# Reshaping a nanobody against the PUA domain of glutamate 5-kinase

The target is the PUA domain of *Escherichia coli* glutamate 5-kinase: AGEITVDEGATAAILERGSSLLPKGIKSVTGNFSRGEVIRICNLEGRDIAHGVSRYNSDALRRIAGHHSQEIDAILGYE

The starting binder is a nanobody (VHH): EVQLVESGGGLVQPGGSLRLSCAASGRTSSIDAMAWYRQAPGKGRELVAGIVRGGGTAYADSVKGRFTISRDNAKNTLYLQMNSLRPEDTAVYYCAAGRPSPFIKIIGVPSAWDYWGQGTLVTVSS

Backbone model:
Amino acid sequence: AGEITVDEGATAAILERGSSLLPKGIKSVTGNFSRGEVIRICNLEGRDIAHGVSRYNSDALRRIAGHHSQEIDAILGYE
Amino acid sequence: EVQLVESGGGLVQPGGSLRLSCAASGRTSSIDAMAWYRQAPGKGRELVAGIVRGGGTAYADSVKGRFTISRDNAKNTLYLQMNSLRPEDTAVYYCAAGRPSPFIKIIGVPSAWDYWGQGTLVTVSS
């Protein structure tokens, strides 16, 4: 399985509102996983804060991490 | 609209087993993930186990190896097999279901879920 590390803003949004995580809030992606696999979500200190299911595989997620949602089509282009 | 109805709760001795069921009805084709949560007296709801459409599962550390989550898509029913029950497993168990998220669906936080059942009480006591 894999995991992602999110920034403080994303941490608060997840814990307070259960909000969908935006690409901009991702600091790093670890491991390999396919679309639909369960992944761990950690804060900047490395603590588990939640689990999630990604609509993107690990390779795609690495490319879009840190970018605005509107940039996804341009970055991934071919999908 | 999705309705969730839990069943299978009851009184059981430590070391015993129970199987919980959650029947889903309504627009169930919109559900991407399901989970069991539990709430002990004086505490918040906590994730017990989750399962996603692709078959992936997640478990709380306290239940790993003892509990198994499964889903029967033909019957639209979620199950939780609970073995080696302990007094600390005593809680109201809730079924939760969620629609897909556009990016990453959160499954470890109660506020992330769109639908909840009314709960079924599990009491583990001699």

The site centres on a target strand running from A50 to S54. The nanobody's CDR3 loop lies along it, with binder F103, K105 and I107 making backbone hydrogen bonds to target R55, V53 and H51. Nearby are a hydrophobic pocket around target P23, Y56 and I64, and a helix carrying target I14. CDR2 rests against target V38, H51 and V53.

Numbering is sequential along each chain and follows no antibody scheme. All structures and binding outcomes here are computational estimates, and none has been measured. Each round makes replacements in the parent sequence, meaning the best design so far.

## Round 1: T57→I/F103→W/S111→Y

Binder T57 grazes target V38, F103 fills the hydrophobic pocket, and S111 hydrogen-bonds to the backbone of target G18. Predicted affinity falls sharply when all three are replaced. No reliable pose emerges, so crowding by the larger rings is only a guess.

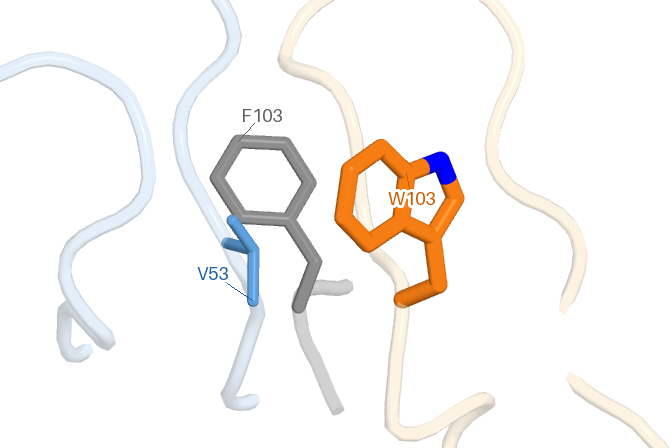
F103→W near target V53, with the old binder laid onto the new pose (old side chain gray, new one orange, target residues blue). Throughout, dashed lines are the polar contacts of just the one model drawn; the text goes by what most predictions agree on, which may be fewer bonds.

## Round 2: K105→M/S111→Q

Binder K105 pairs with target V53 through the backbone, while S111 bonds to target G18. Replacing both is predicted to be advantageous, and this becomes the parent sequence. M105 keeps the backbone bond, and Q111 only brushes target L15 through G18, so the contacts do not explain the gain.

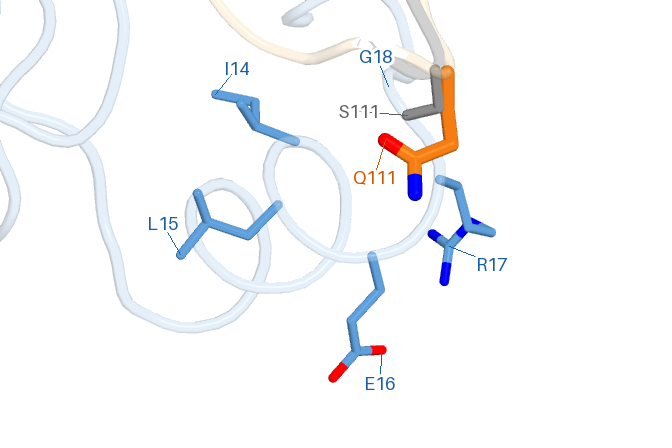
S111→Q beside target I14 through G18.

## Round 3: I107→L

Binder I107 rests on target V38 and H51 and pairs with the H51 backbone. Leucine is predicted to be harmless, but brings no gain and is not kept. It preserves those contacts and adds target V53, suggesting that either isomer fits this surface.

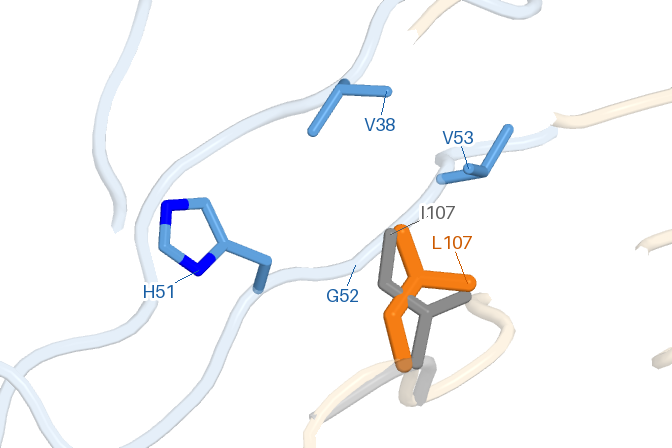
I107→L against target V38, H51, G52 and V53.

## Round 4: P102→Y

Binder P102 has only glancing contact with target S20, R55 and Y56. Predicted affinity holds steady with tyrosine, and the parent sequence stays. The Y102 backbone bonds to target R55 while binder S101 loses its bond to target S20, perhaps an even trade.

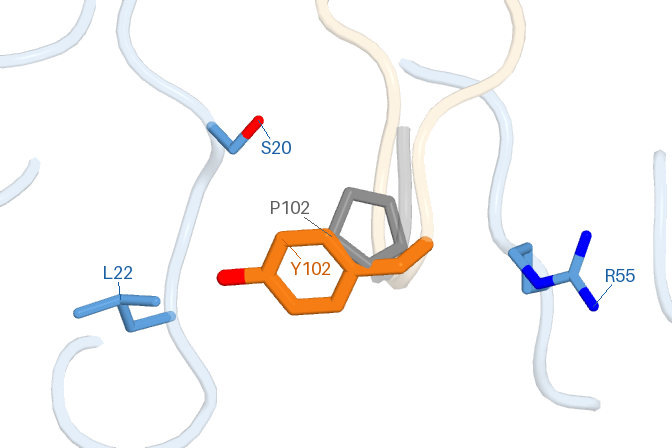
P102→Y near target S20, L22 and R55.

## Round 5: Q111→S

Binder Q111, which skims target L15 through G18, returns to serine. The reversal is predicted to be tolerated, though it is not adopted. S111 bonds to the backbones of target R17 and G18. Since the advantage from round 2 survives without glutamine, it probably comes from K105→M.

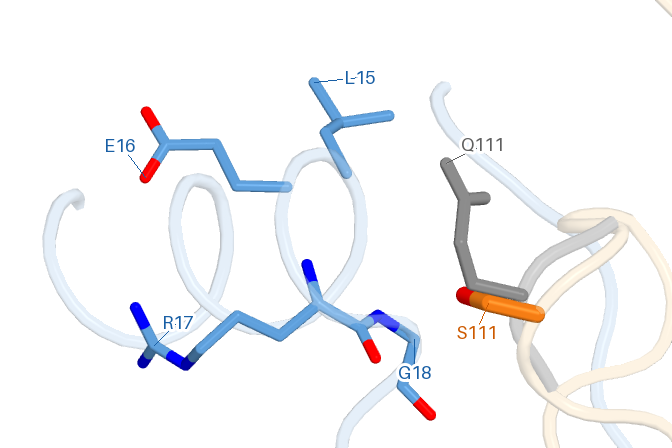
Q111→S beside target L15 through G18.

## Round 6: V52→I/I107→V

Binder V52 in CDR2 lies against target V38 and V53, and I107 against target V38 and H51. The pair is predicted to be harmful. Both new residues lose target V38, and binder V109 leaves target I14. Thinner hydrophobic packing is a plausible cause, though neither replacement is tested alone.

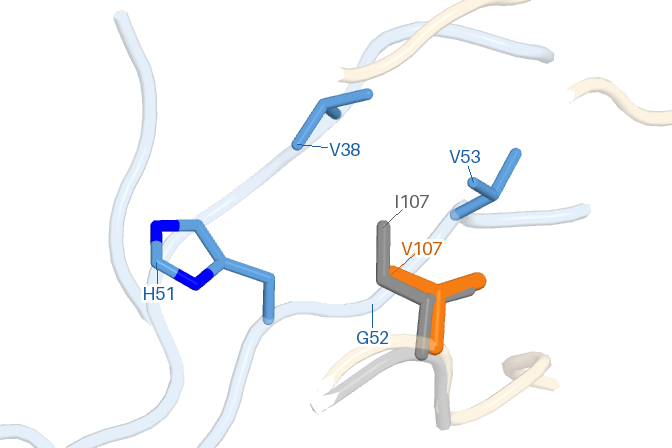
I107→V with target V38, H51, G52 and V53.

## Round 7: G108→N

Having no side chain, binder G108 hardly reaches target H51. With asparagine, predicted affinity rises, and N108 joins the parent sequence. It settles against target A50 and H51 and hydrogen-bonds to the H51 backbone. Its short amide probably gives the loop another anchor on the strand.

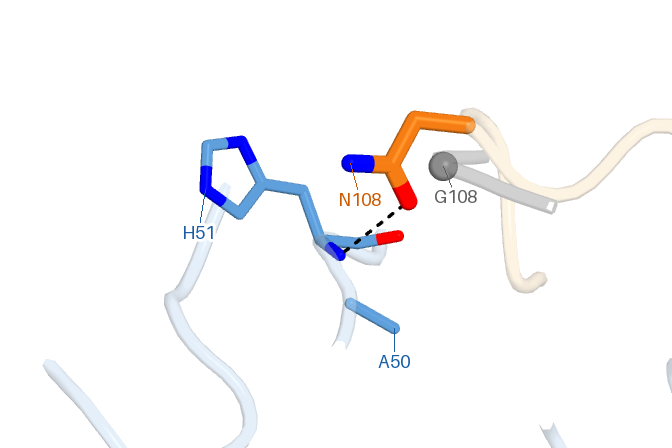
G108→N next to target A50 and H51.

## Round 8: I107→L

In the new parent sequence, binder I107 touches target V38, H51 and V53. Leucine again leaves predicted affinity about level and is set aside. L107 keeps the same partners. Binder V109 gains packing on target I14 and G18 as N108 loses packing on target H51, changes that may cancel.

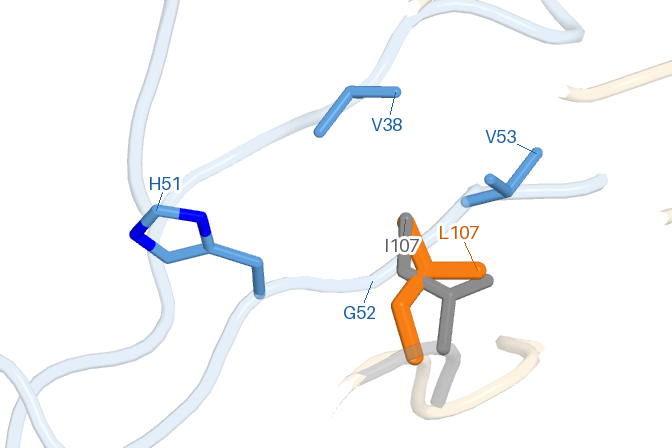
I107→L among target V38, H51, G52 and V53.

## Round 9: F103→D/M105→F/V109→N

Binder F103 contacts target P23, Y56 and I64, M105 pairs with target V53, and V109 sits loosely near target I14 and G18. Together, the replacements are predicted to be damaging. D103 and F105 keep their backbone bonds, and N109 bonds to target G18. However, D103 loses target Y56 and I64, and binder N108 loses its anchor. A carboxylate likely suits the greasy pocket poorly, but its effect is not isolated.

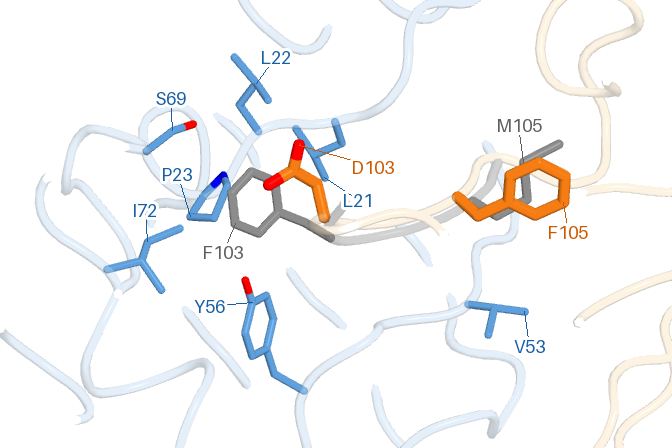
F103→D/M105→F with target residues including P23, V53 and Y56.

## Round 10: F103→P

Here binder F103, whose ring meets target P23, Y56 and I64, changes alone. Predicted affinity falls slightly, so phenylalanine stays. Proline retains those partners and the backbone bond to target R55, and adds target L22 and L61. These contacts offer no clear reason for the dip.

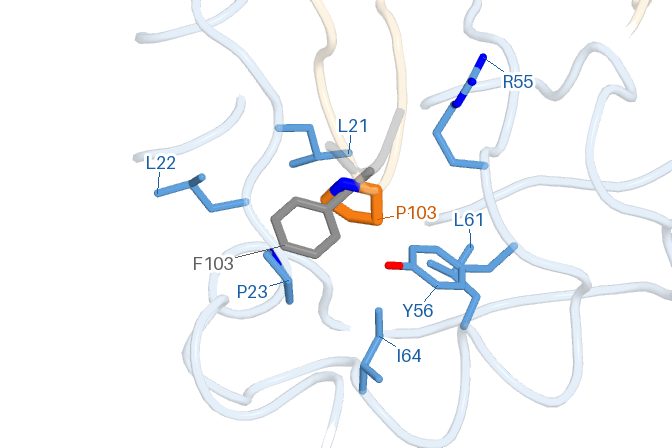
F103→P amid target L22, P23, R55, Y56, L61 and I64.

## Round 11: N108→L/A112→N

Binder N108 holds target A50 and H51, and A112 leans on target G18. This combination is predicted to be severely damaging. L108 and N112 still reach target H51 and G18, but the pose shifts. Binder F103 loses target P23, Y56 and its R55 bond, and binder D61 approaches the like-charged target D48. Removing the amide anchor may let the loop slip.

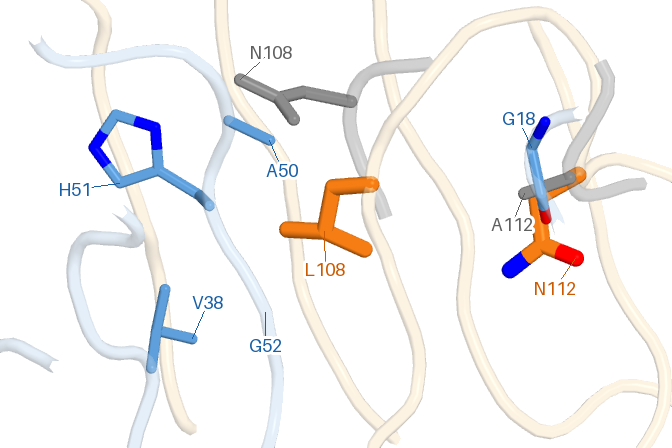
N108→L/A112→N near target G18, V38, A50 and H51.

## Round 12: I104→L

Binder I104 lies over target G52 and S54. Leucine is predicted to be tolerated, without displacing the parent sequence. L104 also reaches target I39 and I41, and its backbone bonds to target S20. Similar size and hydrophobicity probably matter more here than the extra contacts.

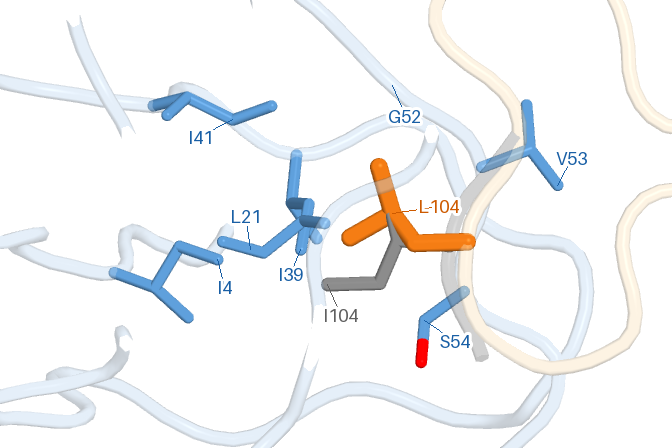
I104→L with target residues including I39, I41, G52 and S54.

## Round 13: I104→L/N108→F

Binder I104, over target G52 and S54, now changes along with N108, the partner of target A50 and H51. Predicted affinity falls. The pose moves, putting L104 in the pocket that F103 had occupied and F108 on target V53. Because I104→L alone is neutral, the likely cause is N108→F, by itself or in combination.

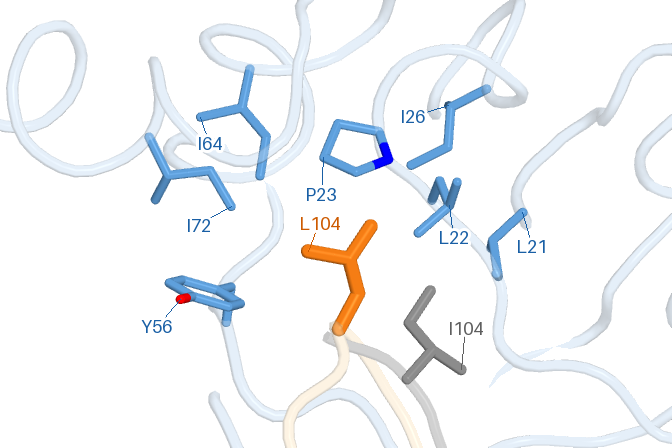
I104→L among target L21, L22, P23, I26 and Y56.

## Round 14: Q111→L

Binder Q111 makes light contact with target L15 through G18. Predicted affinity is essentially unchanged by leucine, so glutamine remains. L111 rests on target R17, while binder A112 loses target G18. This edge of the site seems indifferent among serine, glutamine and leucine.

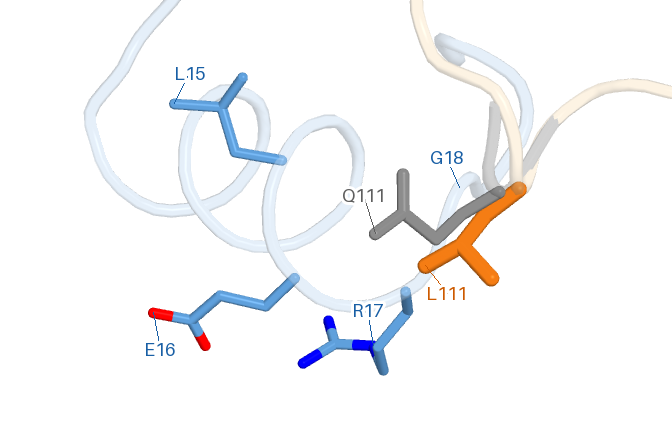
Q111→L beside target L15 through G18.

## Round 15: S101→K/F103→P/I107→L

Binder S101 grazes target S20 and R55, F103 occupies the pocket, and I107 covers target V38, H51 and V53. The trio is predicted to be helpful, and all three replacements carry forward.

K101 merely brushes target R55, P103 keeps target P23, Y56 and the R55 bond, and L107 lies along target H51 to V53. Binder V52, A58 and P102 gain packing on target V38, H51 and R55, respectively. Separately, F103→P is slightly unfavorable and I107→L neutral, so the gain may come from the lysine or from how the three shape the loop together.

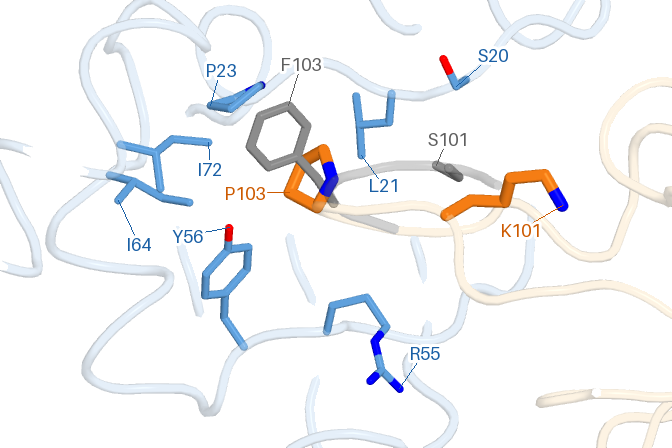
S101→K/F103→P near target S20, P23, R55 and Y56.

## Round 16: V52→T/I106→K

Binder V52 touches target V38 and V53, and I106 nestles against target I14 and L21. Predicted affinity falls steeply, and the complex cannot be modelled with confidence. Both replacements bring polar groups to hydrophobic surfaces. Burying lysine's charge could be especially costly, though the two effects cannot be separated.

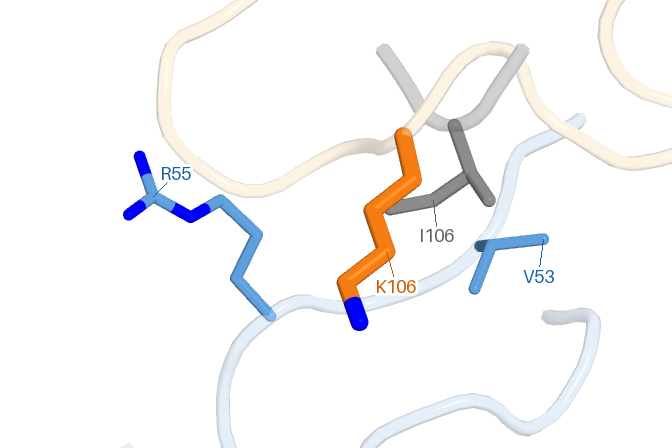
I106→K near target V53 and R55, with the old binder laid onto the new pose.

## Round 17: I106→L

Binder I106, against target I14 and L21, is now replaced alone. Leucine is predicted to be harmless, and the parent sequence stands. L106 keeps both partners and adds target S20, suggesting that a nonpolar side chain of this size fits with either branching pattern.

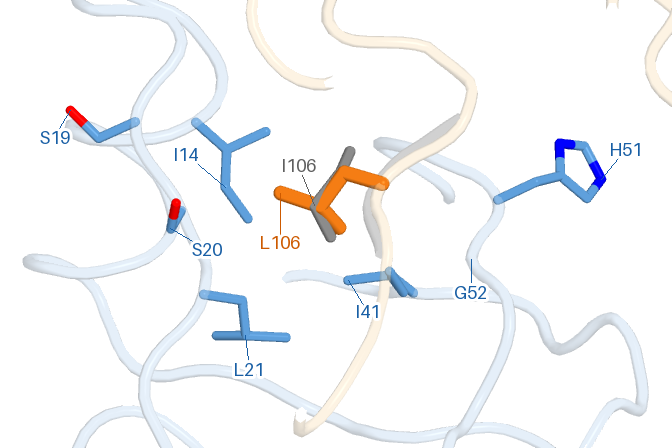
I106→L with target residues including I14, S20 and L21.

## Round 18: P103→M/I106→Q

Binder P103 meets target P23 and Y56, and I106 meets target I14 and L21. Changing both is predicted to be harmful. M103 extends to target L22 and I64, while Q106 gives up target L21 and bonds to the backbone of target S19. A polar amide may be a poor substitute for hydrophobic packing, and losing proline's rigidity could also contribute.

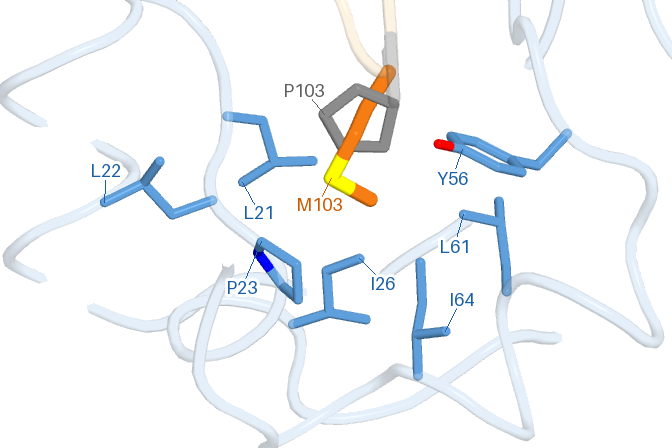
P103→M amid target L22, P23, Y56 and I64.

## Round 19: P100→L

Binder P100 only just reaches target R55. Predicted affinity rises with leucine, and the replacement is kept. L100 lies against target V53 and R55. It probably extends the hydrophobic interface over the valine and the nonpolar stem of the arginine.

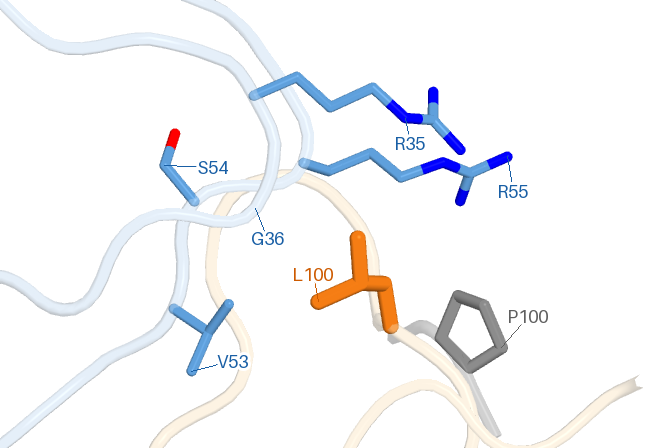
P100→L near target R35, G36, V53, S54 and R55.

## The final design

The best design carries P100→L/S101→K/F103→P/K105→M/I107→L/G108→N/S111→Q. Its predicted affinity is far above that of the starting nanobody, and its interface is modelled with confidence.

Its sequence is: EVQLVESGGGLVQPGGSLRLSCAASGRTSSIDAMAWYRQAPGKGRELVAGIVRGGGTAYADSVKGRFTISRDNAKNTLYLQMNSLRPEDTAVYYCAAGRLKPPIMILNVPQAWDYWGQGTLVTVSS

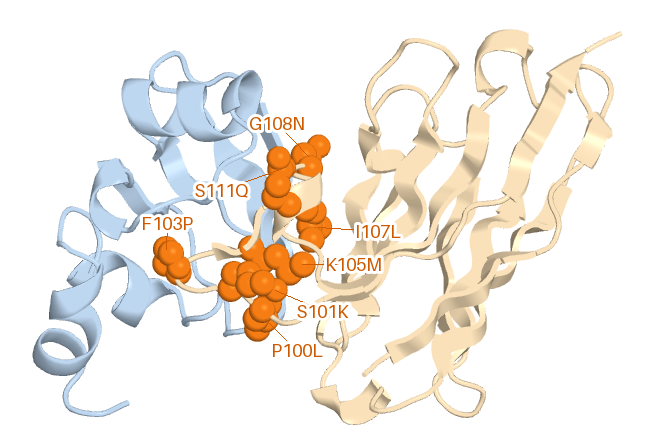
The final complex, with the target pale blue, the binder pale orange and side chains that differ from the start as orange spheres.

## What this target wants from a binder

The predictions favor a CDR3 that pairs with the target strand, with the backbones of binder positions 103, 105 and 107 bonded to target R55, V53 and H51. Asparagine at binder 108 adds a well-placed polar anchor on target H51.

Around that frame, they favor mostly nonpolar binder side chains: leucine at 100, isoleucine or leucine at 104, 106 and 107, and probably methionine over lysine at 105. Binder V52 covers target V38 and V53. The pocket by target P23 and Y56 accepts phenylalanine or proline from position 103, with proline doing best alongside binder K101 and L107. Binder positions 102 and 111 allow some variety.

The predictions argue against bulky hydrophobic residues at 108, which accompany a shifted pose. They also discourage aspartate or tryptophan at 103, charged or polar residues at 106, and isoleucine or threonine at 52. Each of these warnings comes from combined replacements, so the blame on any single residue remains tentative.